Biochemist: The target is dihydroneopterin aldolase from Fodinicurvata: MTEDTKRLQDSSESEPMAFNPEQSSYTRMFLQDVLLNLKVGIAEWERHPDKRQRVLVDVDCFMRQERHEGTSINDVLDYNRLYEYLMTWQERPHTDLLETLAEELADVCFQDSRVEACRVRIRKPDIYWNAGAAGIEFHRRRESRNAQAE

The starting nanobody, numbered sequentially, is: QVQLVESGGGLVQAGGSLRLSCAASGNISDILSMGWYRQTPGSQRELVATITILTGRSAGNTNYVDSVKGRFTISGDNAKNTVYLQMSSLKPEDTAVYYCNLLLFPAGSSRLEKYWGQGTQVTVSS

Structural biologist: All structures and changes in binding here are computed, not measured.

Biochemist: The first trial takes the nanobody's Arg57 to Tyr in CDR2 and Ser109 to Tyr in CDR3. What happens?

Structural biologist: The starting design, our reference, has no reliable pose, so neither old residue has known contacts. The variant comes out behind in the prediction, and its placement is uncertain too.

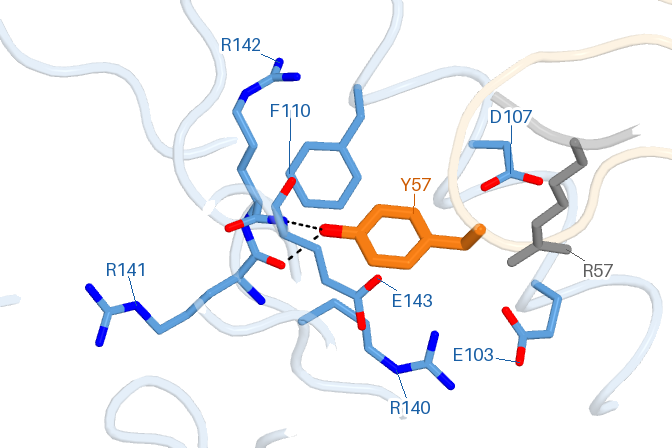
Arg57 to Tyr near target Asp107 and Arg140, with the old binder overlaid on the new pose (old side chain gray, new orange, target residues blue). Throughout, dashed lines are the polar contacts of just the one model drawn; the discussion ignores those that don't recur across predictions.

Biochemist: What about Phe105 to Met with Gly108 to Leu, both in CDR3?

Structural biologist: Computed binding goes down. With no dependable pose before or after, contacts cannot say why.

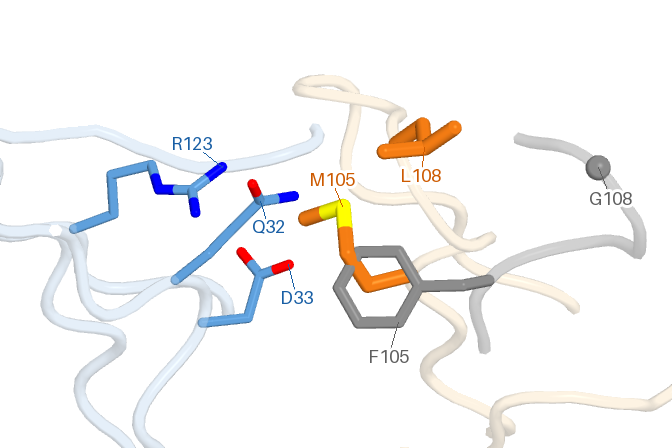
Phe105 to Met and Gly108 to Leu near target Gln32, Asp33 and Arg123, with the old binder overlaid on the new pose.

Biochemist: And Leu54 to Pro in CDR2, with Ser109 to Thr?

Structural biologist: That is predicted to bind more weakly. Proline restricts a loop's backbone, but without a settled pose I cannot blame it.

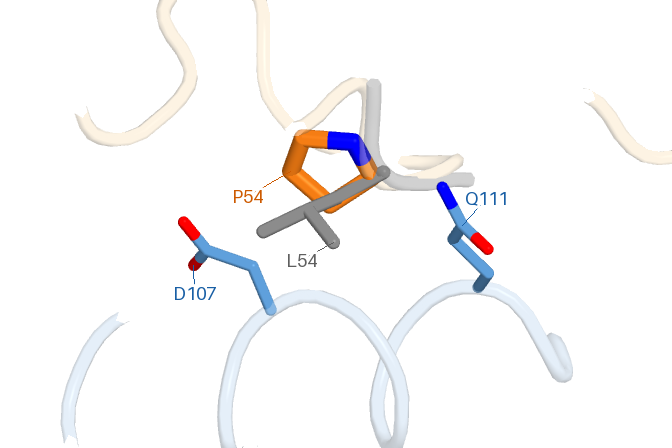
Leu54 to Pro near target Asp107 and Gln111, with the old binder overlaid on the new pose.

Biochemist: Next is Arg57 to Lys, with Leu112 to His in CDR3.

Structural biologist: The pair keeps one positive charge and makes a hydrophobic position polar. It is computed to be unfavorable, and the docking stays unresolved.

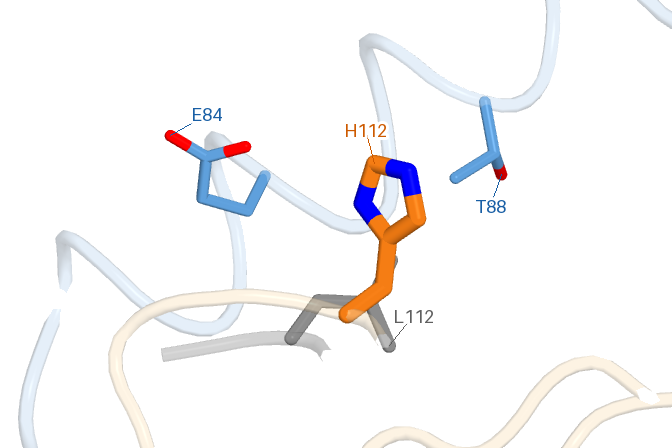
Leu112 to His near target Glu84 and Thr88.

Biochemist: How do Thr52 to Asp in CDR2 and Ser110 to Ile in CDR3 fare?

Structural biologist: Two small hydroxyl side chains give way to an acid and a hydrocarbon. By the model, this nanobody is less likely to bind, again with no trustworthy contacts.

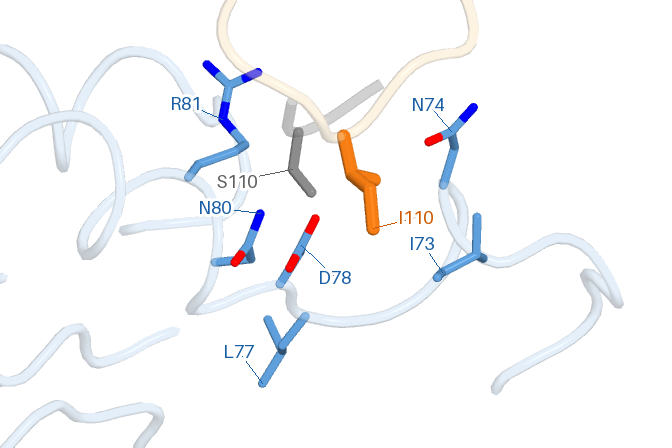
Ser110 to Ile near target Asp78, Asn80 and Arg81.

Biochemist: And Gly108 to Leu with Arg111 to Leu?

Structural biologist: This makes CDR3 greasier, and it comes out behind in the prediction. No clear pose emerges, so the starting design remains the reference.

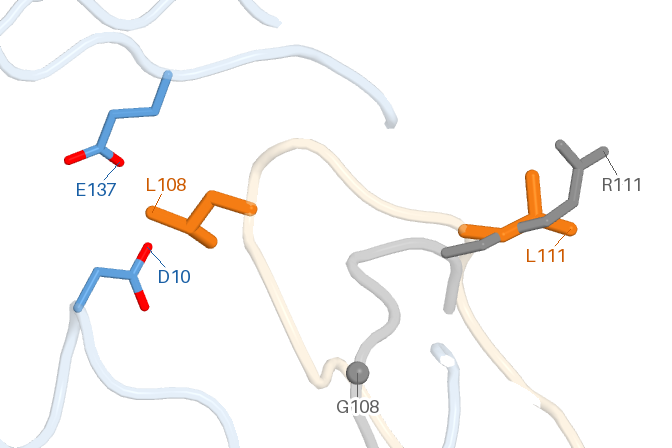
Gly108 to Leu and Arg111 to Leu near target Asp10 and Glu137, with the old binder overlaid on the new pose.

Biochemist: What about Leu54 to Ile, with Ala107 to Pro in CDR3?

Structural biologist: Neither old residue can be placed against the target. Computed binding goes up, and this becomes the reference. A credible pose appears, with Ile54 against the target's helical Asp107, while the nanobody's Pro107 makes no lasting contact. Branching and proline may both steady their loops, but I cannot divide the credit.

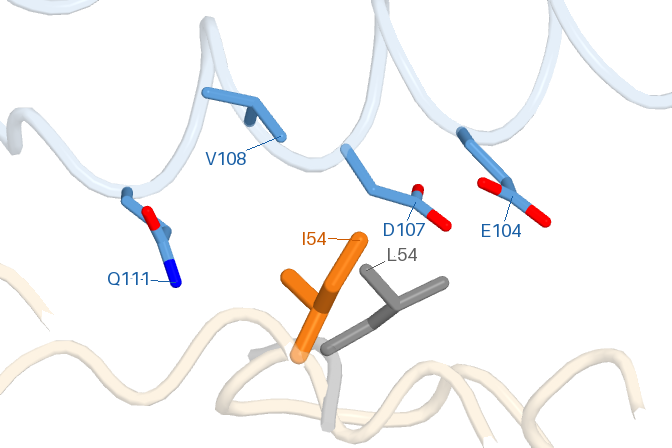
Leu54 to Ile near target Glu104, Asp107, Val108 and Gln111.

Biochemist: Then Ser33 to Ile in CDR1, with Leu104 to Met in CDR3?

Structural biologist: Neither old residue touches the target consistently. The variant is predicted to bind much more tightly, and both replacements carry forward. Ile33 rests on target Thr88, plausibly giving its methyl group a hydrophobic partner. Met104 stays clear of the target, though it could help indirectly. The nanobody's Ile31 loses a backbone hydrogen bond to target Gln111, and its Leu32 leaves target Val108.

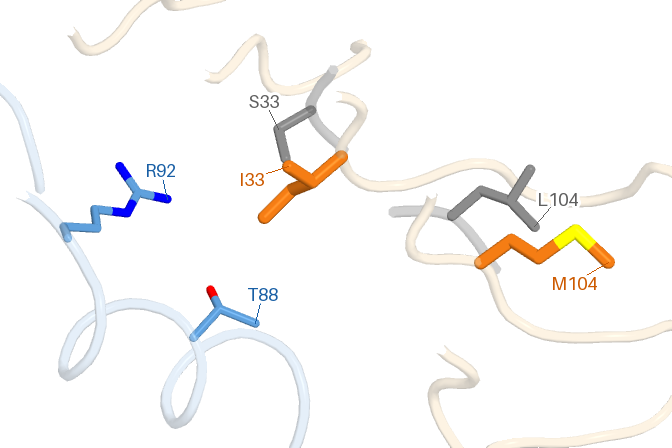
Ser33 to Ile and Leu104 to Met near target Thr88 and Arg92.

Biochemist: In CDR2, how about Thr55 to Met and Arg57 to Pro?

Structural biologist: Thr55 grazes target Gln111, and Arg57 forms a salt bridge with target Asp107. Computed binding hardly moves, so the reference stays. Met55 brushes Asp107 and Pro57 meets target Glu103. The nanobody gains packing through Ile54 and Ser58, but loses its Asp30, Ile33 and Asn61 contacts with target Arg81, Thr88 and Glu104, respectively. The gains may offset the losses.

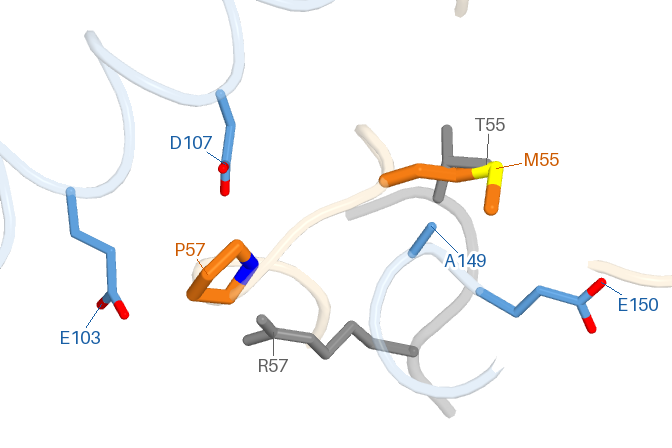
Arg57 to Pro and Thr55 to Met near target Glu103 and Asp107, with the old binder overlaid on the new pose.

Biochemist: And Ile54 to Ala with Arg57 to Lys?

Structural biologist: Both old residues touch target Asp107, by packing and by salt bridge respectively. The pair is computed to be unfavorable. Lys57 keeps the bridge, whereas Ala54 only skims target Gln111, so lost packing is the likelier cause.

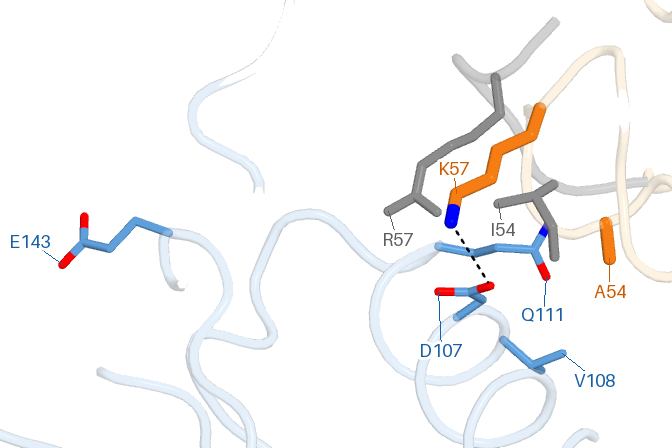
Ile54 to Ala and Arg57 to Lys near target Asp107, Val108 and Gln111.

Biochemist: What of Ile33 to Gln with Leu112 to Asn?

Structural biologist: Ile33 lies against target Thr88, and Leu112 against Glu84 on the same helix. The model makes this variant far less likely to bind, and it has no reliable pose. Polar amides probably substitute poorly for hydrophobic packing here, though either could be responsible.

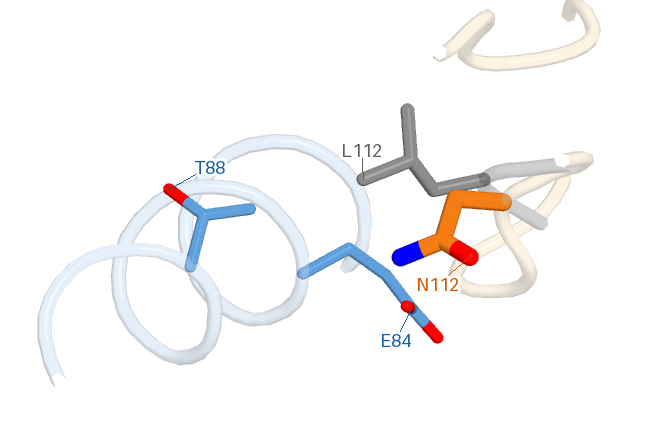
Leu112 to Asn near target Glu84 and Thr88, with the variant overlaid on the earlier pose.

Biochemist: Suppose Thr55 goes to Phe and Arg57 to Lys.

Structural biologist: In the reference, these graze target Gln111 and pair with target Asp107. The prediction comes out about level, so neither is kept. Phe55 leans on Gln111 and Lys57 retains the salt bridge. Lysine's apparent harmlessness here strengthens the suspicion against Ala54 earlier.

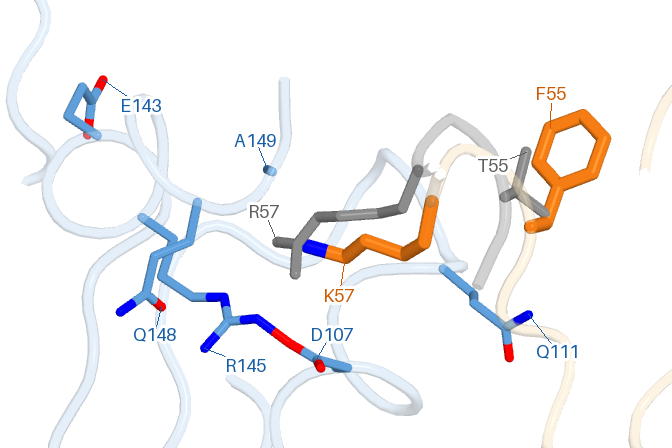
Arg57 to Lys and Thr55 to Phe near target Asp107 and Gln111.

Biochemist: What about Ile28 to Leu in CDR1 and Leu103 to Ala in CDR3?

Structural biologist: Ile28 has no regular target contact, and Leu103 just reaches target Thr88. The variant comes out ahead in the prediction and becomes the reference. Neither new residue holds a contact, but the nanobody's Phe105 gains packing with target Tyr85, Leu112 a backbone hydrogen bond to target Glu84, and Lys114 a salt bridge with target Glu91. Its Thr52 loses a hydrogen bond to target Glu104. Perhaps the smaller alanine lets CDR3 settle closer, although Leu28 may contribute.

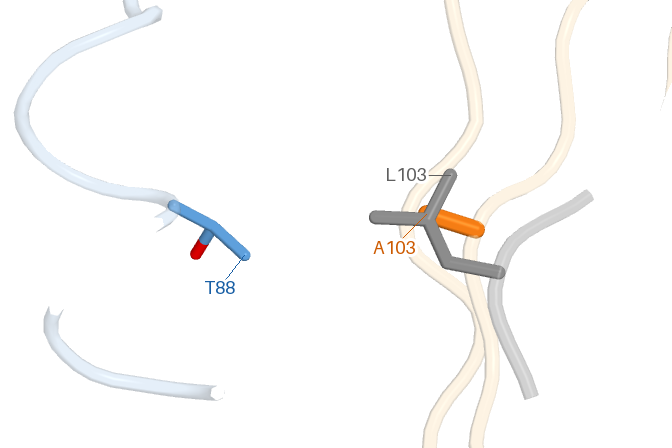
Leu103 to Ala near target Thr88.

Biochemist: How about Thr52 to Pro with Leu112 to Val?

Structural biologist: Thr52 hydrogen-bonds to target Arg92 and touches target Glu104, while Leu112 has its packing and backbone bond at Glu84. Computed binding goes down sharply. Pro52 still touches Glu104 and Val112 meets Glu84 and Thr88, but both hydrogen bonds vanish. The nanobody's Ile31 and Ile33 also lose their packing, though its Leu32 reaches target Tyr85. The missing hydroxyl and shorter side chain may together unseat the loops.

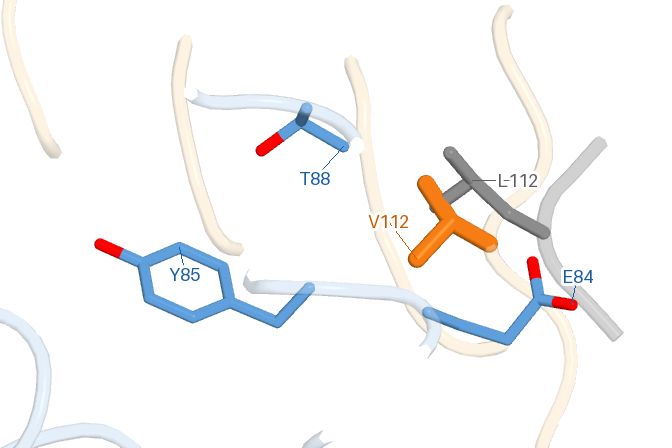
Leu112 to Val near target Glu84, Tyr85 and Thr88.

Biochemist: And Ser110 to Glu with Leu112 to Phe?

Structural biologist: Ser110 hydrogen-bonds to target Asp78, makes a backbone bond with Asn80 and nestles against Arg81. Leu112 sits on target Glu84. This is predicted to bind far more weakly, and the pose becomes uncertain. Glutamate could repel Asp78, and phenylalanine could crowd the helix.

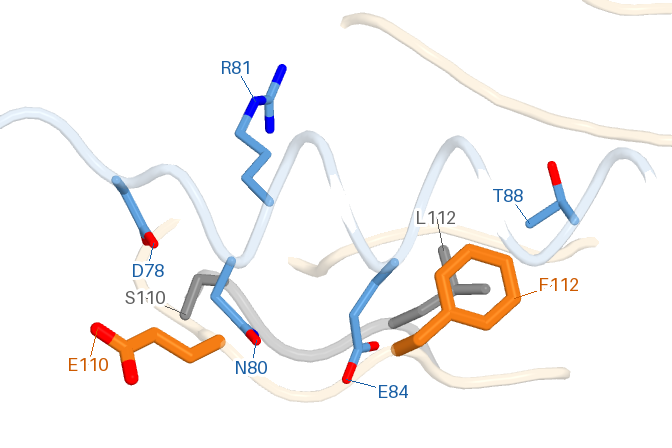
Ser110 to Glu and Leu112 to Phe near target Asp78, Asn80, Arg81 and Glu84, with the variant overlaid on the earlier pose.

Biochemist: What about Ile31 to Val in CDR1, with Ile54 to Leu?

Structural biologist: Ile31 covers target Val108 and Gln111, and Ile54 covers Asp107 and Gln111. The pair is computed to be strongly unfavorable. Val31 keeps the same partners, Leu54 trades Gln111 for Val108, and the nanobody's Thr52 regains its bond to target Glu104. Those contacts hardly explain the drop, though exact shape may matter: Leu54 was also in the starting design.

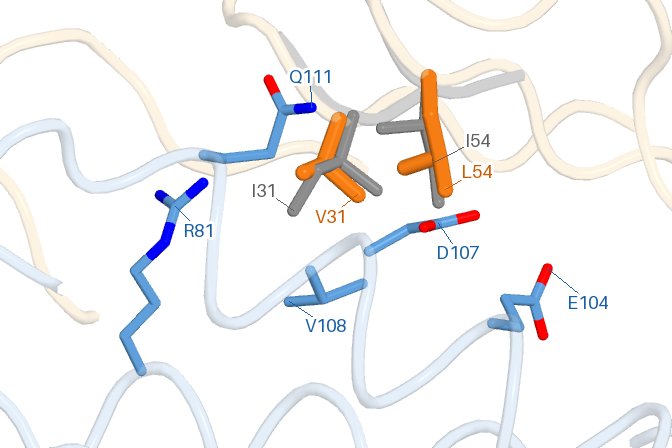
Ile54 to Leu and Ile31 to Val near target Asp107, Val108 and Gln111.

Biochemist: And Thr55 to Ser with Arg57 to Thr?

Structural biologist: Thr55 now makes a backbone hydrogen bond with target Gln111, and Arg57 lies along target Asp107 in a salt bridge. Predicted binding is essentially unchanged, and the reference stands. Ser55 keeps the bond and Thr57 keeps the packing, suggesting the bridge is dispensable.

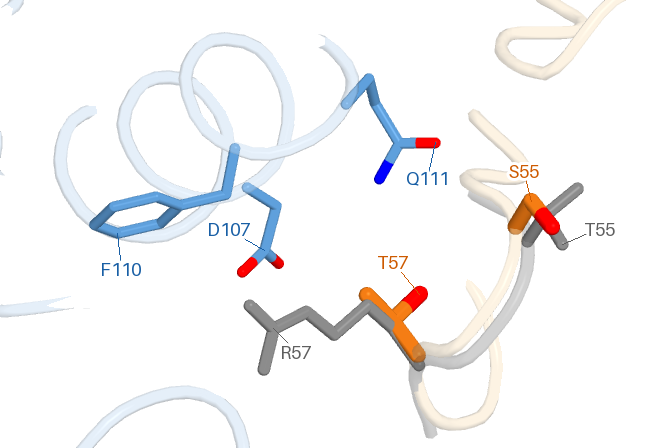
Arg57 to Thr and Thr55 to Ser near target Asp107, Phe110 and Gln111.

Biochemist: Which design is best overall?

Structural biologist: The one carrying Ile28 to Leu, Ser33 to Ile, Leu54 to Ile, Leu103 to Ala, Leu104 to Met and Ala107 to Pro. It comes out far ahead of the start in the prediction, with a confidently modelled interface: QVQLVESGGGLVQAGGSLRLSCAASGNLSDILIMGWYRQTPGSQRELVATITIITGRSAGNTNYVDSVKGRFTISGDNAKNTVYLQMSSLKPEDTAVYYCNLAMFPPGSSRLEKYWGQGTQVTVSS

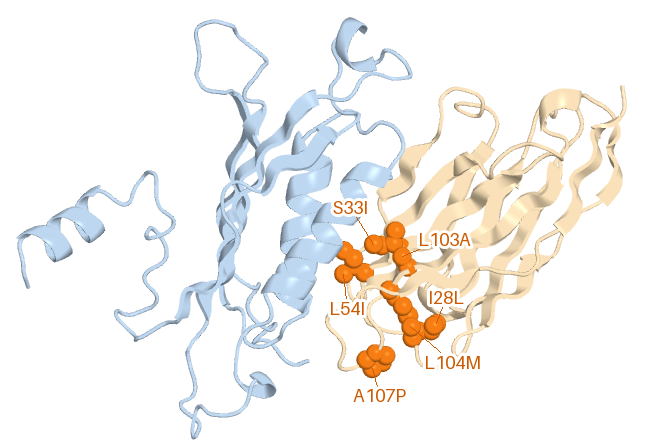
The whole final complex, with the target pale blue, the nanobody pale orange and side chains that differ from the start as orange spheres.

Biochemist: So what does this target want from a binder?

Structural biologist: The predictions favor closely fitted hydrophobic side chains against its helices: nanobody Ile31 and Ile54 around target Asp107, Val108 and Gln111, Ile33 on Thr88, and Phe105 and Leu112 around Glu84 and Tyr85. They also favor small hydrogen-bonding residues at nanobody positions 52 and 110, facing target Arg92 and Asp78, and perhaps a small residue at 103.

The nanobody's Asp30 and Lys114 complement target Arg81 and Glu91. Its framework also contributes, with Leu47, Asn63 and Val65 on the target's Pro93 loop and Asn61 bonding to Glu104, though none of these was varied. Nanobody positions 55 and 57 appear tolerant.

Since replacements came in pairs, the cautions are inferences. The predictions argue against polar amides at 33 and 112, resizing Leu112, shrinking or reshaping the isoleucines at 31 and 54, proline at 52, and an acid facing target Asp78.